The target is an SCP1.201-like deaminase from Micromonosporaceae: MAAGGGVSRPPATRDGAANPTRVPNPPEWLPGWLTEAARDLPRRQAKDPTSGVALINGERIPMRSGRDPAAAADLKAAYKLIATTTDHLEAKLAARMRRDQVMHAEVLTNNPPCDYEPYGCEKILSRLLPAGAQLSVYVRDDDDQVRLWRTYIGNGKAIA

The starting design is a 64-residue minibinder: NNFSPATRQRMLNAIGRDIKLLQKYAGNPDREIVRAMGRAYDSLFALLDVLGPTDEEVERVVRQ

Co-folded model of the target and the binder:
């Protein structure tokens, strides 16, 4: 009975049991490590690099955007034509997953993967990930709300 | 593939120029244009997957 009327509820849900497709603040659906990690991330000002922290095998690893040519060393040569593969935080994390044979990771960032760039991480991240690997990207916004941005499943197509 | 080495390098140079041009306009605020440019990237990378350039060939493209 109490599920009626909220601004953030999906249409046509109901009950006896609710079946929501989305929740506005779903802290119970987020991995527990994200609350503390979100407090420690810097606030991003214009032109600041993206900062984040990855969780791999229980270890938190600081991550930052910025050029690292080694991140493309094991990619097919053609993928070295685009800066995304060496500059974006998520692409550098994918490179670490390839290097260390990591099949599952989570990352929290203070800036979403760019979908305004014609060939940014939204387009290529699955190709950079090992085939079958999973990377879940979470974003903290300016209101300190954390949400799942997207889970990427690797297809390995960029790997040499 | 059946291209001569010179023809192959000319194709790679042209693809590289197209990628650089698309990157130059990456900040366009029109989402339809950005999506169309993304499709252009997809097509160029499909061609690159078939051509299979070497590191040396890519370095020559980058230097131009």
């Amino acid at each position: 009975m109490a599920a009626g009327g909220g601004v953030s509820r999906p249409p046509a849900t109901r009950d006896g049991a609710a079946n929501p497709t989305r929740v506005p603040n779903p802290p119970e659906w987020l991995p527990g490590w994200l609350t503390e990690a979100a407090r420690d991330l810097p606030r991003r000002q214009a032109k600041d690099p993206t900062s984040g922290v990855a969780l791999i095998n229980g270890e938190r690893i600081p991550m930052r955007s910025g050029r690292d040519p080694a991140a493309a060393a094991d990619l097919k040569a053609a993928y070295k034509l685009i800066a995304t593969t060496t500059d974006h935080l998520e692409a550098k994390l994918a490179a670490r997953m390839r290097r260390d044979q990591v099949m599952h990771a989570e990352v929290l960032t203070n800036n979403p993967p760019c979908d305004y760039e014609p060939y940014g991480c939204e387009k290529i991240l699955s190709r950079l990930l090992p085939a079958g690997a999973q990377l879940s990207v979470y974003v903290r916004d300016d209101d300190d709300q954390v949400r799942l941005w997207r889970t990427y499943i690797g297809n390995g197509k960029a790997i040499a | 593939n059946n291209f001569s080495p010179a023809t192959r390098q000319r194709m790679l140079n042209a693809i590289g120029r197209d990628i650089k041009l698309l990157q130059k306009y990456a900040g366009n605020p029109d989402r339809e244009i950005v999506r169309a440019m993304g499709r252009a990237y997809d097509s160029l990378f499909a061609l690159l997957d078939v051509l299979g350039p070497t590191d040396e060939e890519v370095e020559r493209v980058v230097r131009q």

The binder's three helices face two stretches of the target: a largely hydrophobic patch from Ala77 to Ile82, and a mix of tyrosines and charged residues from Tyr116 to Arg127. All structures and outcomes here are computed, and none comes from an assay. Each step makes replacements in the parent sequence, the best binder so far. Replaced residues are always the binder's, and the partners they touch are the target's.

How do V34R, Y41I and F45W alter the interaction? In helix 2, Val34 touches Tyr116, Tyr41 meets Pro118 and Tyr119, and Phe45 rests against Ala78, Tyr79, Ile82 and Tyr119. The predicted interaction is greatly diminished. No reliable pose emerges, perhaps because three hydrophobic contacts are reshaped at once.

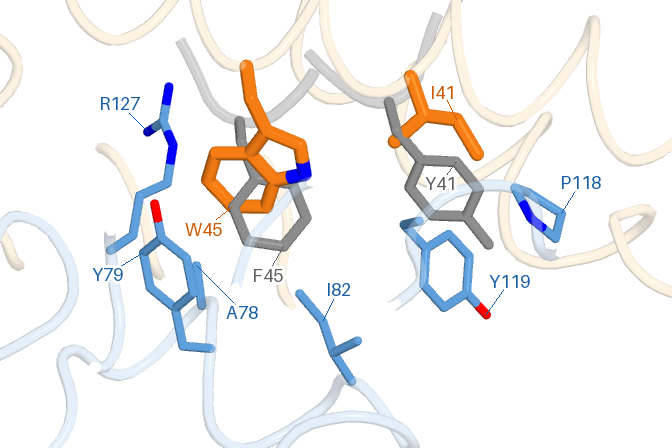
F45W and Y41I near the target's Tyr79, Ile82 and Tyr119, with old side chains gray, new ones orange and target residues blue. The close-ups each come from a single predicted structure, whose polar contacts are dashed; the description keeps to bonds found in a majority of the models.

Gain, loss or no change from D42N and D49Y? In helix 2, Asp42 hydrogen-bonds to Tyr119 and forms a salt bridge with Lys123, while Asp49 grazes Tyr79 and Arg127. A large predicted loss. The binder's placement becomes uncertain, plausibly because two negative charges vanish beside positive target residues.

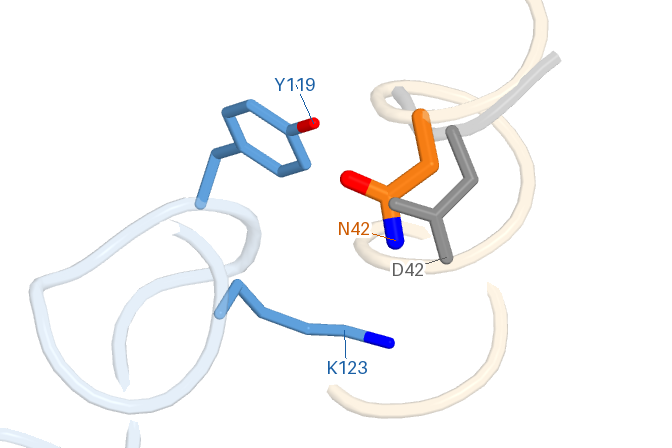
D42N, overlaid on the parent's pose, near the target's Tyr119 and Lys123.

What consequence do L21F and R31A have? Leu21 in helix 1 has no lasting partner, and Arg31 in helix 2 only brushes Tyr116. Predicted binding becomes weaker. There is no dependable pose, and such sparse original contacts do not explain why.

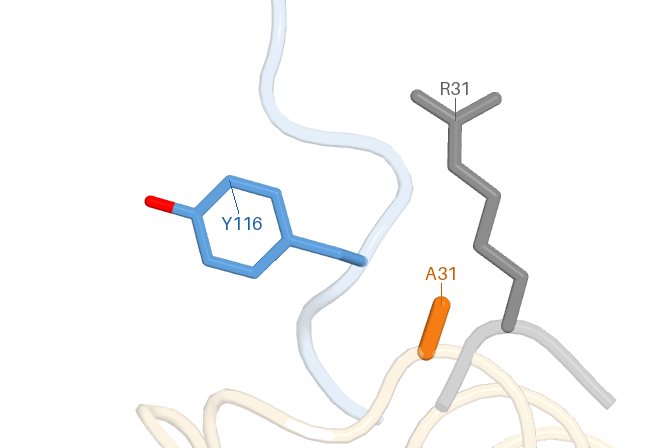
R31A beside the target's Tyr116.

Are M37K and D55V tolerated without loss of predicted affinity? Met37 in helix 2 lies against Pro118, and Asp55 in helix 3 pairs with Lys80. Yes, and predicted affinity improves greatly, making this the new parent sequence. Lys37 forms a salt bridge with Glu117, and Val55 touches Ala77. The binder shifts: its Ile19 gains Ala78, its Gln23 hydrogen-bonds to Leu81's backbone, and its Val34 reaches Tyr119, while its Phe45 leaves Ala78 and Ile82. The new charge pair may favor this seating, though neither replacement is tested alone.

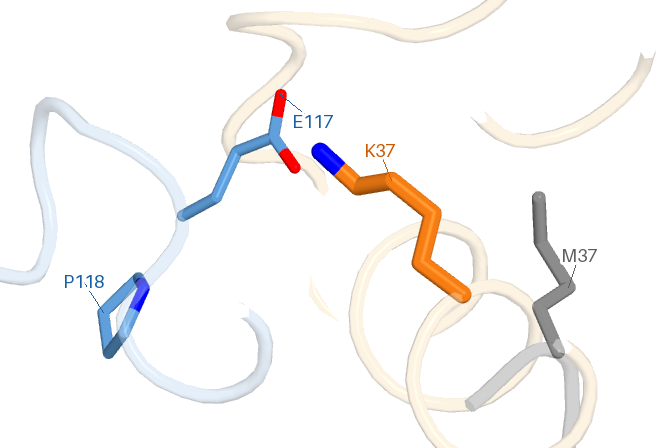
M37K beside the target's Glu117 and Pro118.

Is the target predicted to be bound less tightly after A26L, Y41Q and D49E? Ala26, in a loop, skims Ala83 and Glu117. Tyr41 now nestles against Ile82, Gly120 and Lys123 and hydrogen-bonds to Thr84, while Asp49 pairs with Arg127 and Lys157. Yes, much less tightly, by prediction. No pose is trustworthy. Glutamine lacks the ring's broad surface, and glutamate's extra length may misplace its charge.

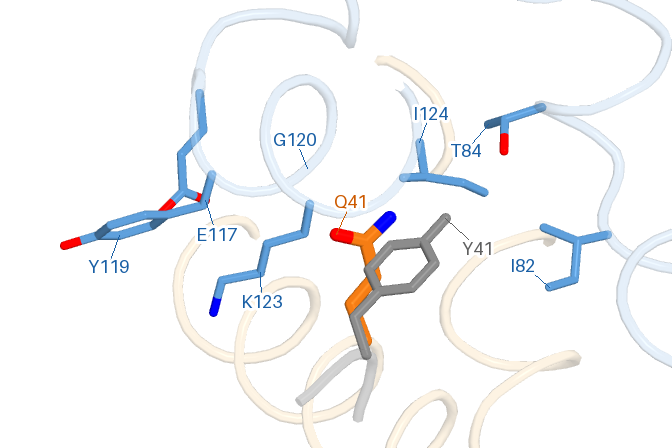
Y41Q among the target's Ile82, Thr84, Gly120 and Lys123.

True or false: with A36R, K37A and V55D, the binder is no longer expected to bind as well as the parent sequence? Ala36 in helix 2 has no steady partner, Lys37 pairs with Glu117, and Val55 touches Ala77. True, it is predicted to bind far less well. Arg36 finds no partner, Ala37 touches Pro118, and Asp55 returns to Lys80. The binder shifts, surrendering the contacts its Ile19, Gln23 and Val34 had gained. Losing the Glu117 salt bridge is a likely contributor.

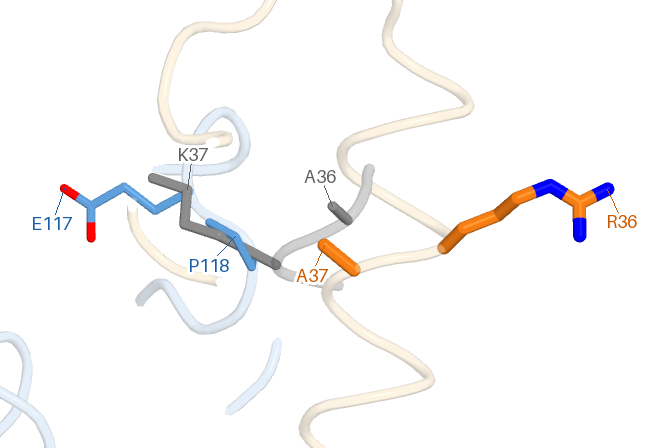
K37A and A36R near the target's Glu117 and Pro118.

How is the interaction affected by G16A, N28D and Y41R? Gly16 in helix 1 and Asn28 in the following loop hold no contacts, whereas Tyr41 spans both target stretches. The modelled interaction is sharply diminished, and the pose is unresolved. Arginine may fit poorly, replacing a ring with a positive charge near the target's Lys123.

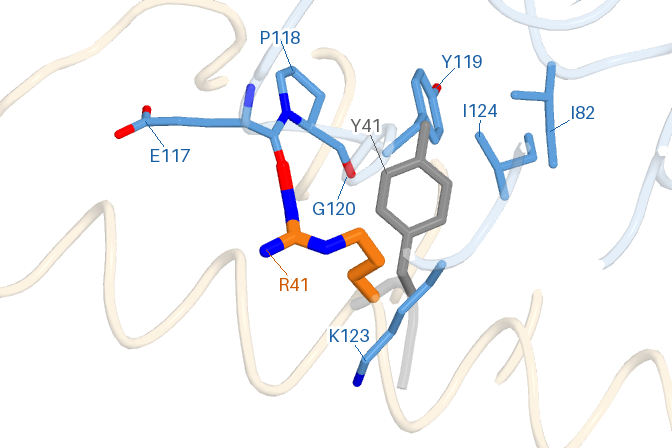
Y41R near the target's Ile82, Gly120 and Lys123.

Do Q23I, R35Y and L48Y bring a gain, a loss or no change? Gln23 in helix 1 bonds to Leu81's backbone. In helix 2, Arg35 grazes Tyr119 and Leu48 covers Ala78 and Tyr79. A heavy computed loss, without a credible pose. Isoleucine's side chain cannot hydrogen-bond, and tyrosine may crowd position 48.

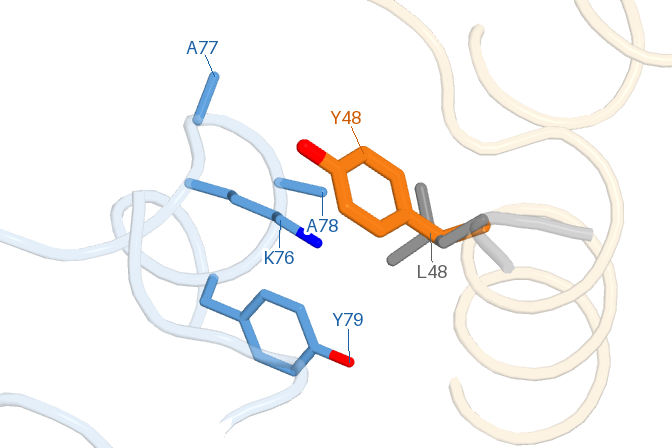
L48Y beside the target's Ala78 and Tyr79.

What do G16A and D18N do to binding? Both positions lie in helix 1, without steady target contacts. Binding is expected to weaken. Neither new residue finds a partner, so the contacts offer no explanation.

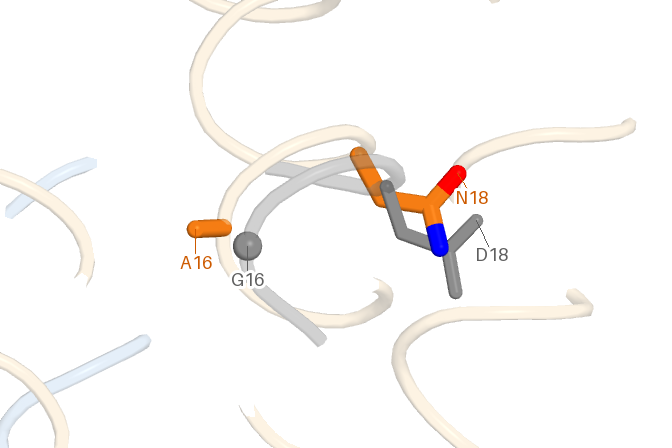
G16A and D18N, with no target residue close enough to draw.

Can the binder tolerate Q23K, F45V and V55F? Gln23 holds Leu81's backbone, Val55 touches Ala77, and Phe45 now lies against Tyr79, Lys123, Ile124 and Arg127. No, much predicted affinity is lost. Phe55 spreads across Ala77, Lys80 and Leu81, but Lys23 has no partner, Val45 keeps only Arg127, and the binder's Ile19 loses Ala78 and Leu81. Valine is probably too small to stand in for the ring, and the lost hydrogen bond may add to the cost.

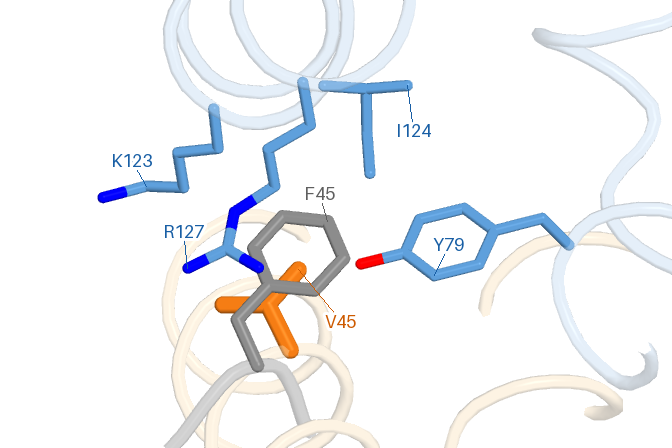
F45V near the target's Tyr79, Lys123, Ile124 and Arg127.

Is the target expected to be held less tightly with V34R, F45I and D49S? Val34 touches Tyr119, Phe45 sits between Tyr79 and Ile124, and Asp49 pairs with Arg127 and Lys157. Yes, far less tightly in the prediction, which settles on no clear pose. Serine cannot form salt bridges, and the other replacements may disturb hydrophobic packing.

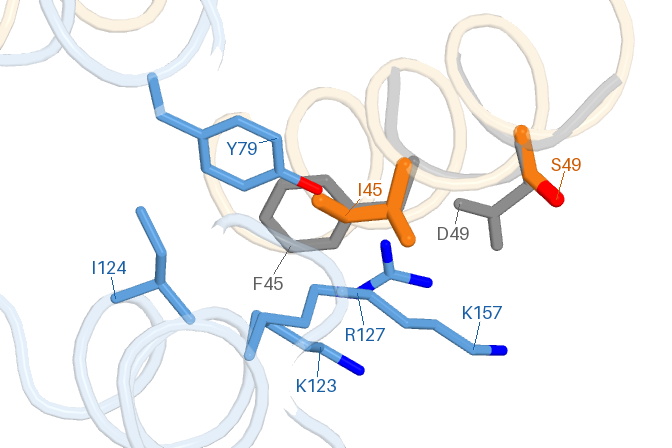
F45I and D49S, overlaid on the parent's pose, near the target's Tyr79, Ile124, Arg127 and Lys157.

True or false: V34E and G38L loosen the binder's modelled grip? Val34 rests against Tyr119, and Gly38 in helix 2 just reaches Tyr119 and Lys123. True, predicted binding is much weaker, with no convincing placement. Leucine may need room that glycine never did, and glutamate adds negative charge near the target's Glu117.

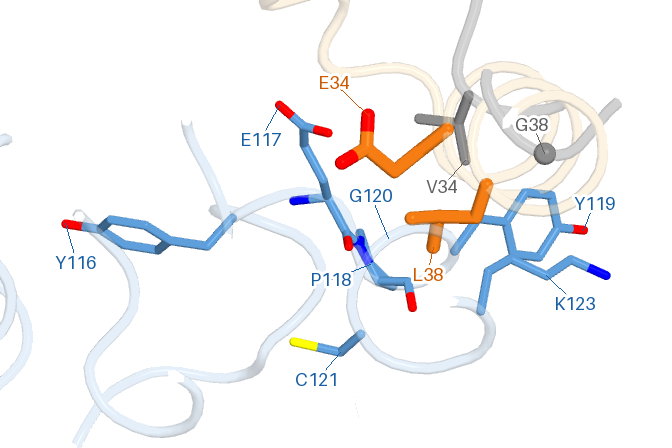
V34E and G38L, overlaid on the parent's pose, near the target's Glu117, Tyr119 and Lys123.

How do R35F, D42F and D49S change the interaction? Arg35 brushes Tyr119, Asp42 pairs with Lys123, and Asp49 with Arg127 and Lys157. The computed interaction is severely diminished, and the pose is again in doubt. Removing both aspartates probably leaves that positive patch unmatched.

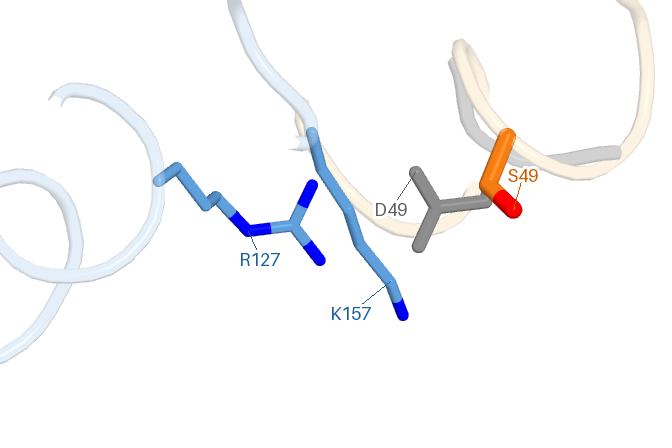
D49S, overlaid on the parent's pose, near the target's Arg127 and Lys157.

Gain, loss or no change with A26S, R35Q and Y41A? Ala26 and Arg35 make only glancing contacts, while Tyr41 engages Ile82, Thr84, Gly120 and Lys123. A large predicted loss. Ser26 skims Glu117, Gln35 and Ala41 hold nothing, and the binder's Val34 loses Tyr119. The missing ring is the likeliest cause, since it supplied most of the affected contacts.

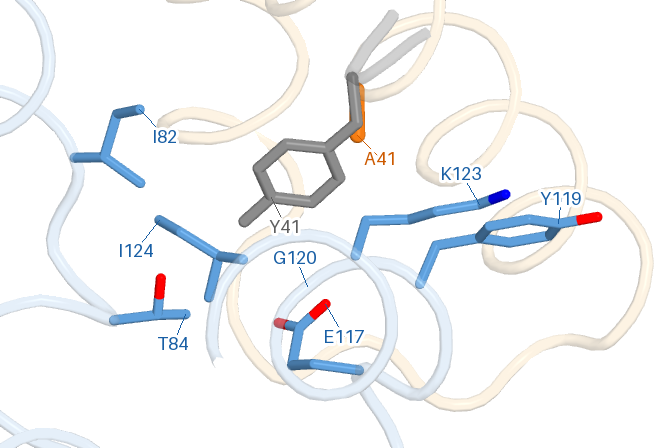
Y41A near the target's Ile82, Thr84, Gly120 and Lys123.

What follows from A26W and L48V? Ala26 lightly touches Ala83 and Glu117, and Leu48 covers Ala78 and Tyr79. Predicted binding is about unchanged, so the parent sequence stays. Trp26 lies against Ala83 and Asp87, and the binder's Leu22 gains Ile82, but Val48 hardly reaches its partners. These changes may cancel, or each may matter little.

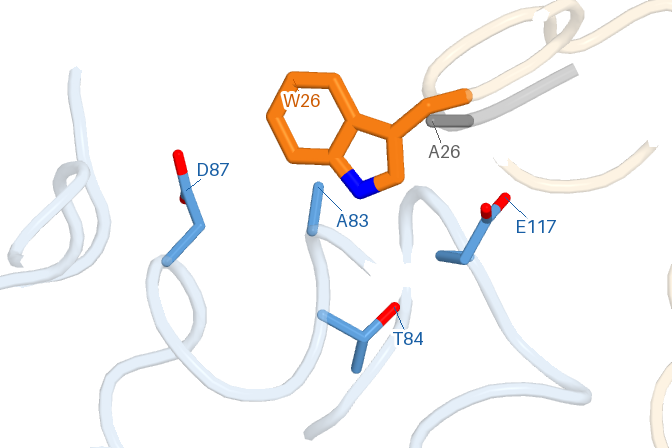
A26W near the target's Ala83, Thr84, Asp87 and Glu117.

Are I19N, K37E and D42W tolerated? Ile19 in helix 1 touches Ala78 and Leu81, Lys37 pairs with Glu117, and Asp42 with Lys123. No, predicted affinity falls steeply, and no pose can be trusted. Glu37 would likely repel Glu117, tryptophan cannot form a salt bridge, and polar asparagine is a poor match for the hydrophobic patch.

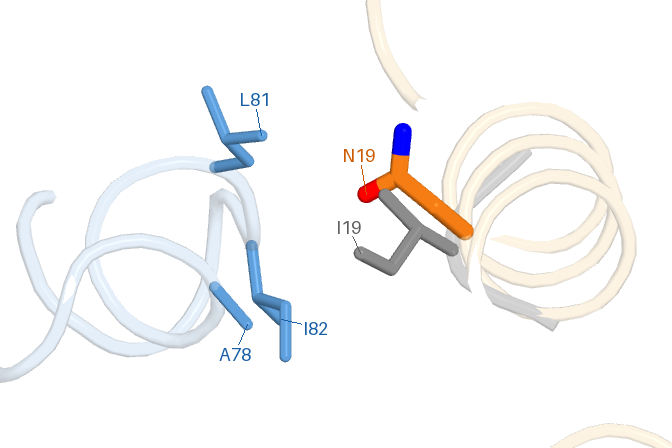
I19N, overlaid on the parent's pose, near the target's Ala78, Leu81 and Ile82.

Is the target predicted to be bound less tightly after N28D, G52E and V55D? Asn28 and Gly52 sit in loops without steady partners, and Val55 touches Ala77. No, it is predicted to be bound more tightly, and all three replacements are kept. Asp28 grazes Glu117, and Glu52 has no partner. Asp55 keeps the Ala77 contact and adds a hydrogen bond to its backbone, while the binder's Glu59 also reaches Ala77. These contacts may explain the gain. Since V55D also appeared in a losing step, the loss there more plausibly came from K37A or A36R.

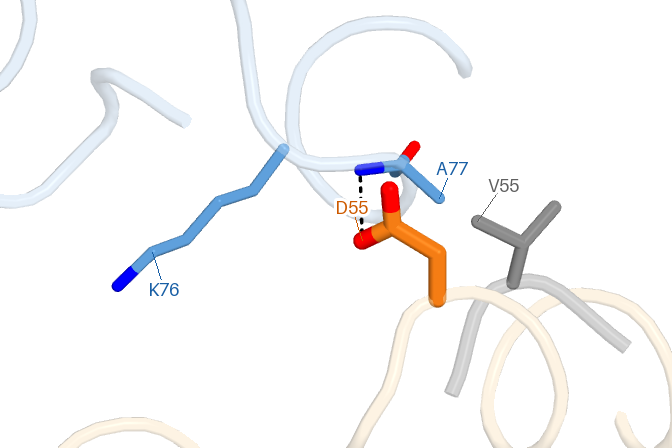
V55D beside the target's Lys76 and Ala77.

This design is the best overall, predicted to bind far better than the start through a confidently modelled interface. It carries N28D, M37K and G52E, with position 55 back at aspartate: NNFSPATRQRMLNAIGRDIKLLQKYAGDPDREIVRAKGRAYDSLFALLDVLEPTDEEVERVVRQ

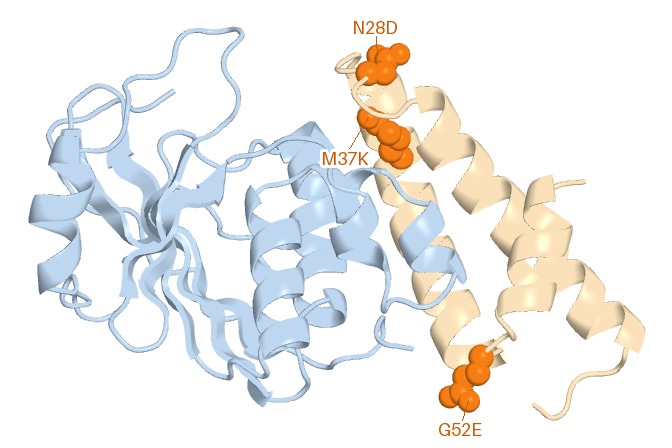
The final complex, with the target pale blue, the binder pale orange and side chains that differ from the start as orange spheres.

The predictions favor a binder whose helix 2 combines rings with matched charges. Tyr41 fits against the target's Ile82, Gly120 and Lys123 while bonding to Thr84, and Phe45 meets its Tyr79 and Ile124. Lys37 complements the target's Glu117, Asp42 its Lys123, and Asp49 its Arg127 and Lys157.

Around that core, hydrophobic binder residues at 19, 22, 48, 58 and 62 cover the target's Ala77 to Ile82 patch, and Val34 meets its Tyr116. The binder's Gln23 and Asp55 hydrogen-bond to the target's backbone, and position 26 appears to have room for a large side chain.

The predictions disfavor giving up the rings at 41 and 45, removing or reversing the paired charges, and putting charge at 34 or bulk at 38. Because replacements always came in groups, each of these preferences remains an inference.